# Mutations in a nanobody against a Pseudomonas DUF4398 protein

The nanobody covered a mostly helical surface of a DUF4398 domain-containing protein from Pseudomonas, where hydrophobic side chains lay among polar and charged ones. All structures and binding outcomes described here were predicted by computation, and none was measured in an assay.

Target sequence: MKTSPAVTHPKSLLAALALGGTLLLTGCAGNPPTEQFAVTNTVVKSAVAAGGPEYAPVPMKAAQDKLAAAESLLRDDQYEQARMMAEQAEWDARVAERTALATKAQKTLQDSQQGVQQIREEGARTPIIVQ

Starting nanobody: QVQLQESGGGLVQAGGSLRLSCAASGSISSLFLMDWDRQAPGKQRELVATIFSGGVTIYADSVKGRFTISRDNAKNTVYLQMNSLKPEDTAVYYCNAINDPSSDDRGVYWGQGTQVTVSS

Predicted structure:
């Protein structure tokens, strides 16, 4: 159910409101979206800890930028917009985390394979190279 | 580079209070957010409270109304005031922070954790 990442996508209220959701949002100042922000903060931190800035910089930056935008929306009492932006940030962070973990595992395997290859080459008689 | 160190944990009876401190070795005014997380034995780490650089605060539902996160920029310290403590608040509490997204250094800074134990 993840919407496209573009900020210009219609707020879900238009899509969700075939049944009158715009009126609901107009009448509901609501509660701050505390649960979504808690999830998003946790996932963003996990993605950074997994190495997202180094190994998945594009989705990592997108996640952090969207969380910053969500905080700004929350400060302006734009609760539903803040929730939606925080949800988008969560998904980008999950992508960053998975990408970073996979990349680190592959690099570790490659480093181990290079170490084995170097040991094999050192164990074999190497011809003297004449200049 | 920012280093974080928690203090203030300990043993307290239910209904009591503790104040956790997270001292930063660097300016916290450039940080995007600072969190208190906790992890109880056998459970996943969960967010307890957040303070953003803009001053917005967010709390987990389980602690709302009992815990207060605050920041003292002059002391480079973030606090978690924990009131009306319950046995289910027993956990290791971690301070952590993320730099502003425009920063070149976008790592997470973690504290070591401080144990809070609430007895019945």

At the start, the binder's CDR2 loop lay over target Phe37, Glu71 and Leu74, CDR1 reached target Leu67 and Ala68, and CDR3 met target Lys45, Val48 and Gln64. Binder Asp35 and Asp37 formed salt bridges with target Lys45.

## Glycine 54 to lysine and valine 108 to glutamate

Binder Gly54, in CDR2, grazed target Glu71 and Arg75, while Val108, in CDR3, rested against target Lys45 and Val48. The double mutant was predicted to bind more weakly, so the starting design remained the running best. No reliable pose emerged, and the loss could not be assigned to either new charge.

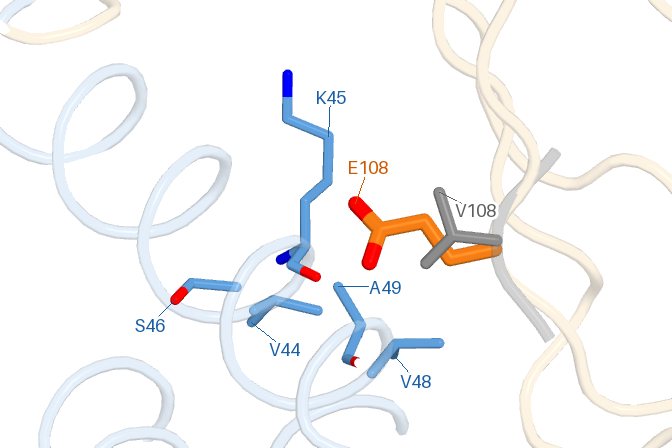
Valine 108 to glutamate, overlaid on the earlier pose near target Lys45 and Val48, with the old side chain gray, the new one orange and target residues blue. Dashes in these pictures mark polar contacts in a single prediction; a bond that most other predictions lack is treated as absent in the text.

## Isoleucine 98 to leucine

In CDR3, binder Ile98 leaned on target Lys45. With leucine, the modelled interaction got much stronger, and this mutant became the running best. Leu98 lightly touched target Val44, Val48, Gln64 and Leu67, while binder Trp110 lost contact with target Lys45. Branching farther from the backbone may have suited this largely nonpolar patch, although such light contacts hardly explained so large a gain.

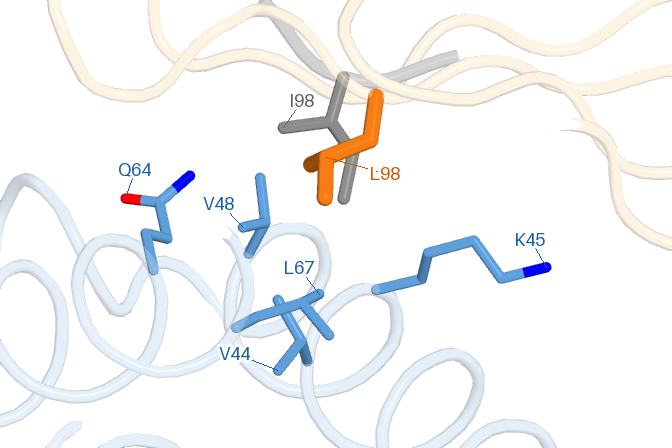
Isoleucine 98 to leucine, with target Val44, Lys45, Val48, Gln64 and Leu67.

## Valine 56 to histidine and arginine 106 to leucine

Binder Val56, in CDR2, lay against target Leu74 and Arg75, and Arg106, in CDR3, against target Gln64. Predicted binding was essentially unchanged, and neither mutation was kept. His56 retained only target Leu74, whereas Leu106 met target Val48, Pro53 and Gln64. A loss at one site may have offset a gain at the other.

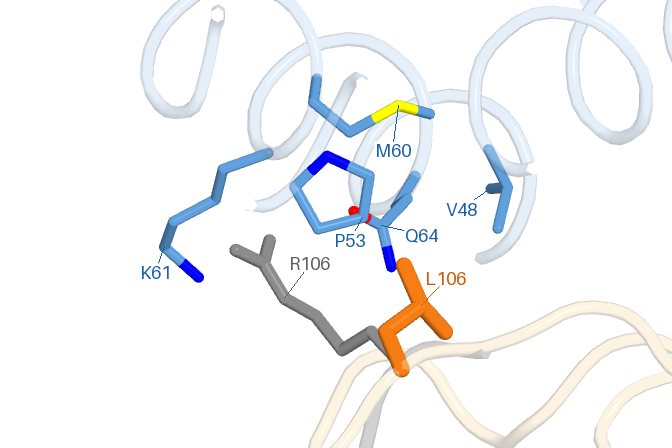
Arginine 106 to leucine, near target Val48, Pro53 and Gln64.

## Glycine 54 to aspartate

Binder Gly54 sat just within reach of target Glu71 and Arg75. The mutant was predicted to bind far more weakly and was dropped. It could not be placed reliably on the target. Repulsion from target Glu71 was one possible cause, and a lack of room for any side chain was another.

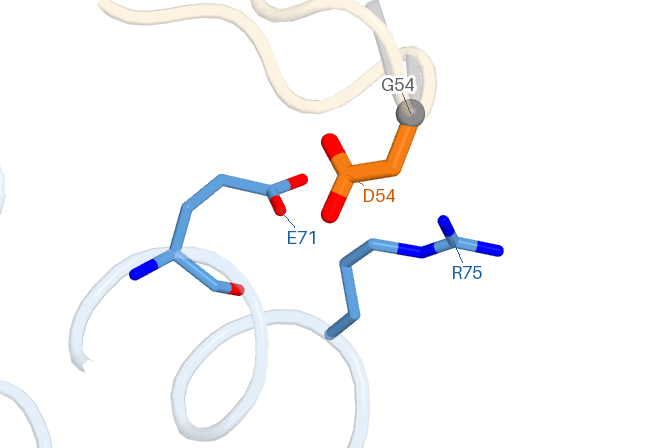
Glycine 54 to aspartate, overlaid on the earlier pose beside target Glu71 and Arg75.

## Threonine 50 to proline and leucine 98 to arginine

Binder Thr50, in CDR2, hydrogen-bonded to target Asn41, and Leu98 brushed the patch around target Val44 and Val48. Together these mutations made the modelled interaction much weaker, and both were discarded. The pose was uncertain. Proline lacks threonine's hydroxyl and can distort a strand, while arginine would bring charge to a nonpolar patch, so either could have been responsible.

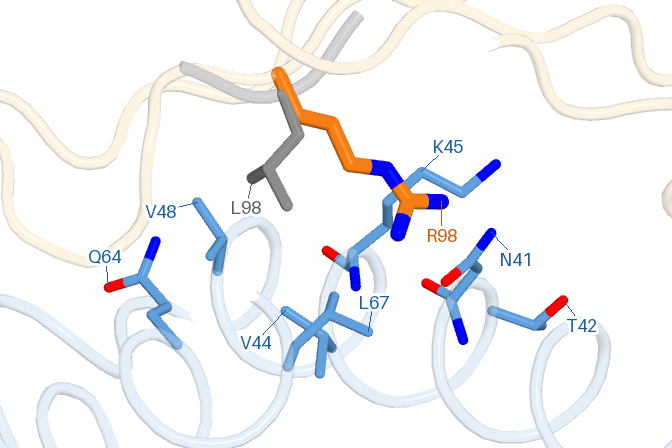
Leucine 98 to arginine, overlaid on the earlier pose near target Val44, Lys45, Val48 and Leu67.

## Phenylalanine 52 to leucine

The ring of binder Phe52, in CDR2, nestled against target Phe37, Leu67 and Glu71. Predicted binding weakened sharply with leucine, so phenylalanine stayed. No dependable pose was found, suggesting that a smaller hydrophobic side chain could not replace the broad aromatic face.

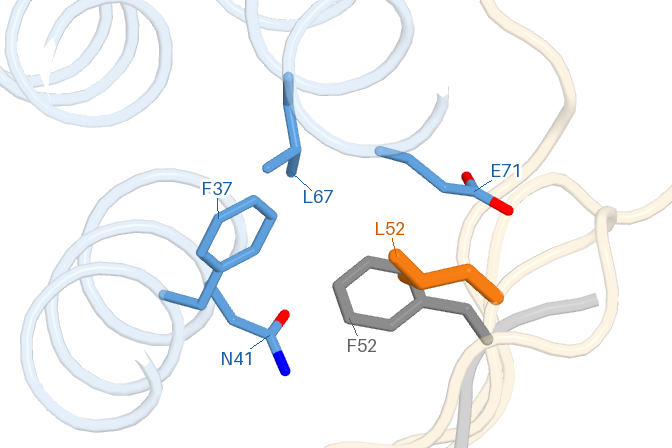
Phenylalanine 52 to leucine, with target Phe37, Asn41, Leu67 and Glu71.

## Isoleucine 58 to leucine

Binder Ile58, in CDR2, contacted target Thr34, Phe37 and Ala38. The mutant was predicted to bind more tightly, and Leu58 joined Leu98 in the running best. The new side chain lay against target Phe37 and Leu74, and binder Asn96 gained packing against target Lys45. Leucine's shape may have spanned the two hydrophobic target residues more comfortably.

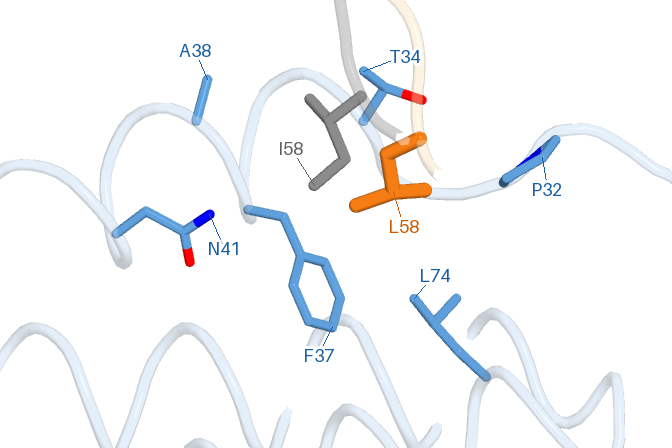
Isoleucine 58 to leucine, near target Thr34, Phe37, Ala38 and Leu74.

## Glycine 54 to aspartate alongside Leu58

In the new running best, binder Gly54 still skimmed target Glu71 and Arg75. Aspartate made the modelled interaction much weaker and was rejected. The nanobody adopted a different pose, in which Asp54 had no stable target contact. This supported the inference that the original site accommodated aspartate poorly.

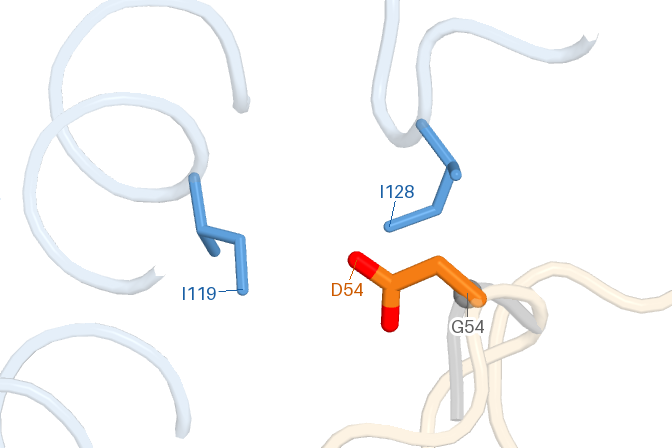
Glycine 54 to aspartate, with the earlier binder overlaid on the mutant's pose and target Ile119 and Ile128 drawn.

## Asparagine 96 to tyrosine and arginine 106 to lysine

In CDR3, binder Asn96 lay against target Lys45 and hydrogen-bonded to it, while binder Arg106 touched target Pro53 and hydrogen-bonded to target Gln64. Much weaker binding was predicted, and the running best stood. The mutant had no trustworthy pose. Tyrosine may have crowded target Lys45, or lysine may have missed arginine's hydrogen bond, but the effects were not separated.

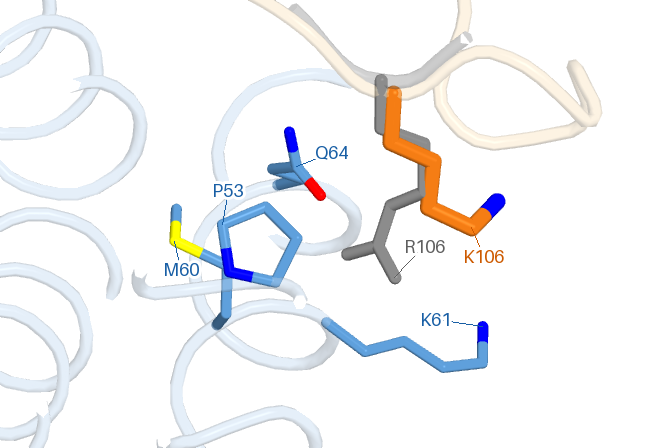
Arginine 106 to lysine, with target Pro53, Met60, Lys61 and Gln64.

## Asparagine 99 to histidine

Binder Asn99, in CDR3, made only glancing contact with target Gln64. This mutant was predicted to bind more weakly and was set aside. His99 touched the same residue just as lightly, so the contacts did not explain the loss.

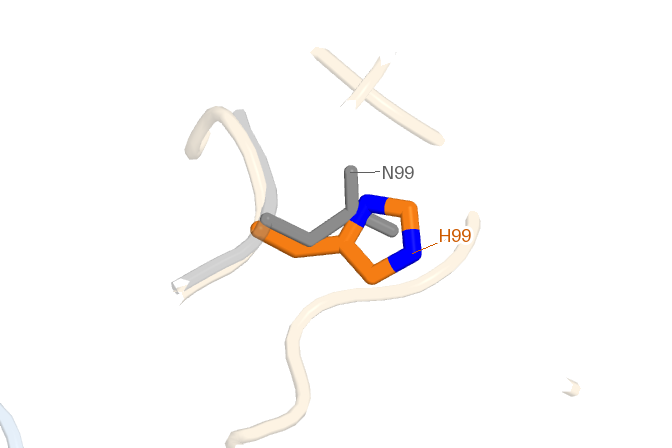
Asparagine 99 to histidine, with no target residue close enough to draw.

## Valine 108 to isoleucine

Binder Val108 sat against target Lys45, Val48 and Ala49. The modelled interaction got far weaker with isoleucine, and valine was retained. Ile108 kept target Lys45 and Val48 but not Ala49, and binder Asn96 lost its packing against target Lys45. The extra bulk may have disturbed the arrangement around that lysine.

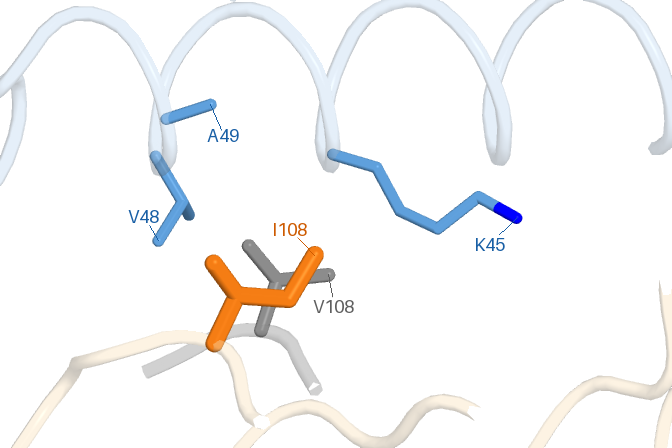
Valine 108 to isoleucine, with target Lys45, Val48 and Ala49.

## Methionine 34 to valine and asparagine 99 to serine

Binder Met34, in CDR1, had no lasting contact with the target, and binder Asn99 grazed target Gln64. The double mutant was predicted to bind more tightly, and both mutations entered the running best. Val34 likewise stayed clear of the target and Ser99 still grazed target Gln64, but binder Tyr59 gained a backbone hydrogen bond to target Thr34. An indirect effect on loop positioning was plausible, though neither mutation could be credited alone.

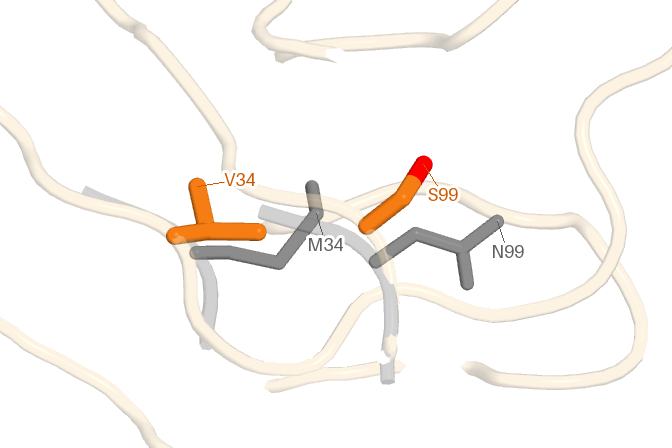
Methionine 34 to valine and asparagine 99 to serine, with no target residue near enough to draw.

## Asparagine 96 to proline

Binder Asn96 held target Lys45 through both packing and a hydrogen bond. Proline weakened the modelled interaction greatly and was not kept. Pro96 still touched the lysine but made no hydrogen bond, and a salt bridge gained between binder Asp37 and target Lys45 did not compensate. The missing amide or backbone strain from proline probably contributed.

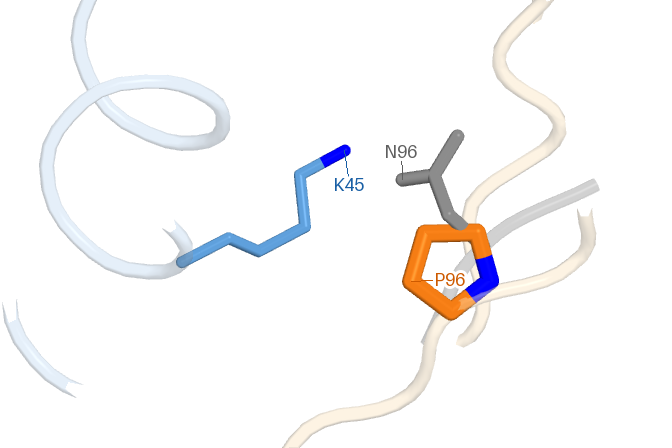
Asparagine 96 to proline, beside target Lys45.

## Aspartate 35 to asparagine and phenylalanine 52 to lysine

Binder Asp35, in CDR1, formed a salt bridge with target Lys45 and both touched and hydrogen-bonded to target Asn41. Binder Phe52 lay on target Phe37 and Glu71. The mutant was expected to bind much more weakly, leaving the running best unchanged. No reliable pose was obtained. Losing the charge, the ring or both could have accounted for this.

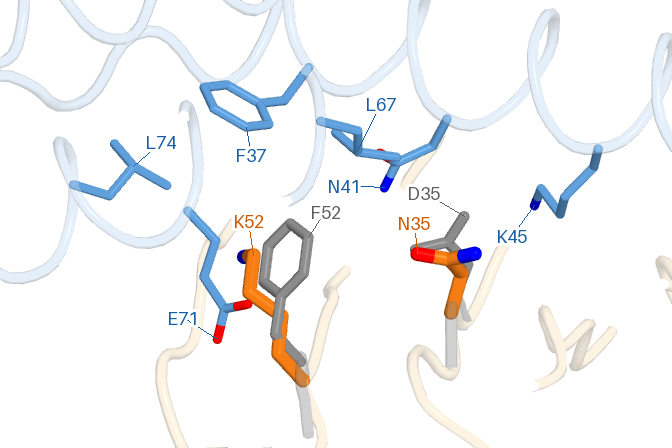
Aspartate 35 to asparagine and phenylalanine 52 to lysine, overlaid on the earlier pose near target Phe37, Asn41, Lys45 and Glu71.

## Valine 108 to isoleucine alongside Val34 and Ser99

Binder Val108 now contacted target Lys45 and Val48. Predicted binding was far weaker with isoleucine, which was again dropped. This time Ile108 added contact with target Ala49, while binder Trp110 lost target Lys45. In both backgrounds a neighbor lost packing against that lysine, which pointed to local crowding.

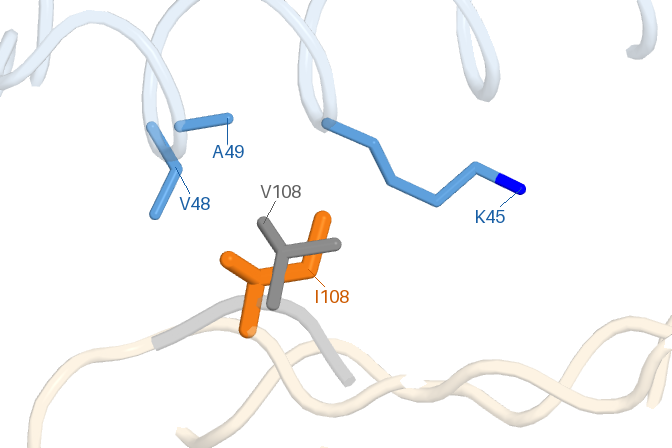
Valine 108 to isoleucine, beside target Lys45, Val48 and Ala49.

## Glycine 107 to proline

Binder Gly107, in CDR3, only brushed target Val48. The modelled interaction got weaker, so glycine remained. Pro107 made fuller contact with target Val48, but binder Asn96 lost its hydrogen bond to target Lys45. A stiffer loop may have gained packing at the expense of a more useful polar contact.

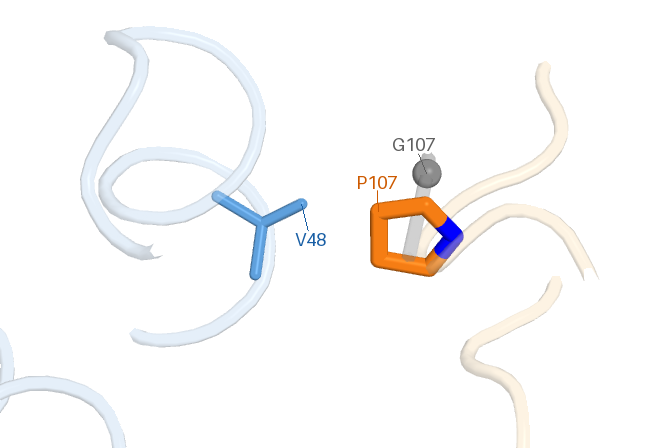
Glycine 107 to proline, with target Val48.

## The final design and what the predictions favored

The best design overall carried methionine 34 to valine, isoleucine 58 to leucine, isoleucine 98 to leucine and asparagine 99 to serine. It was predicted to bind far more tightly than the starting nanobody, with a confidently modelled interface.

Final nanobody: QVQLQESGGGLVQAGGSLRLSCAASGSISSLFLVDWDRQAPGKQRELVATIFSGGVTLYADSVKGRFTISRDNAKNTVYLQMNSLKPEDTAVYYCNALSDPSSDDRGVYWGQGTQVTVSS

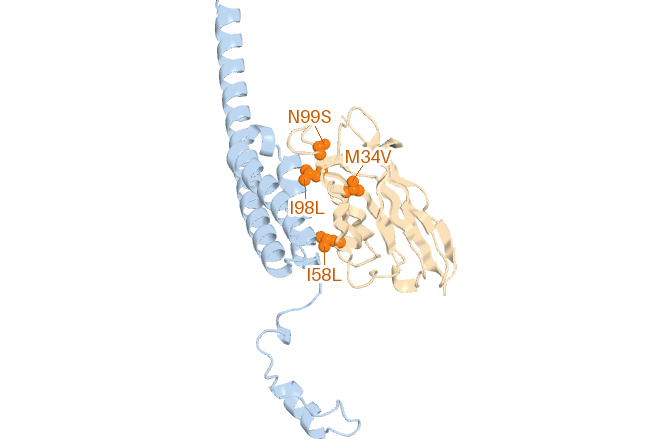
The final complex, with the target pale blue, the binder pale orange and side chains that differ from the start as orange spheres.

Over target Phe37 and Leu74, the predictions favored hydrophobic side chains of a particular shape: an aromatic ring at binder position 52 and leucine at 58. Binder Val56 and Phe32 extended the packing toward target Arg75 and Leu67. Glycine suited position 54, where the final backbone hydrogen-bonded to target Glu71 and Arg75.

Around target Asn41 and Lys45, the favored design offered compact polar partners in binder Asp35, Thr50 and Asn96. Beside them, binder Leu98 and Val108 covered target Val48, and binder Trp110 flanked target Lys45. Binder Val34 and Ser99 were supported only as a pair.

The predictions argued against aspartate at binder position 54, leucine at 52, histidine at 99, extra bulk at 108 and proline at 96 or 107. Added hydrophobic contact was not favored when it came with a loss of contacts around target Lys45.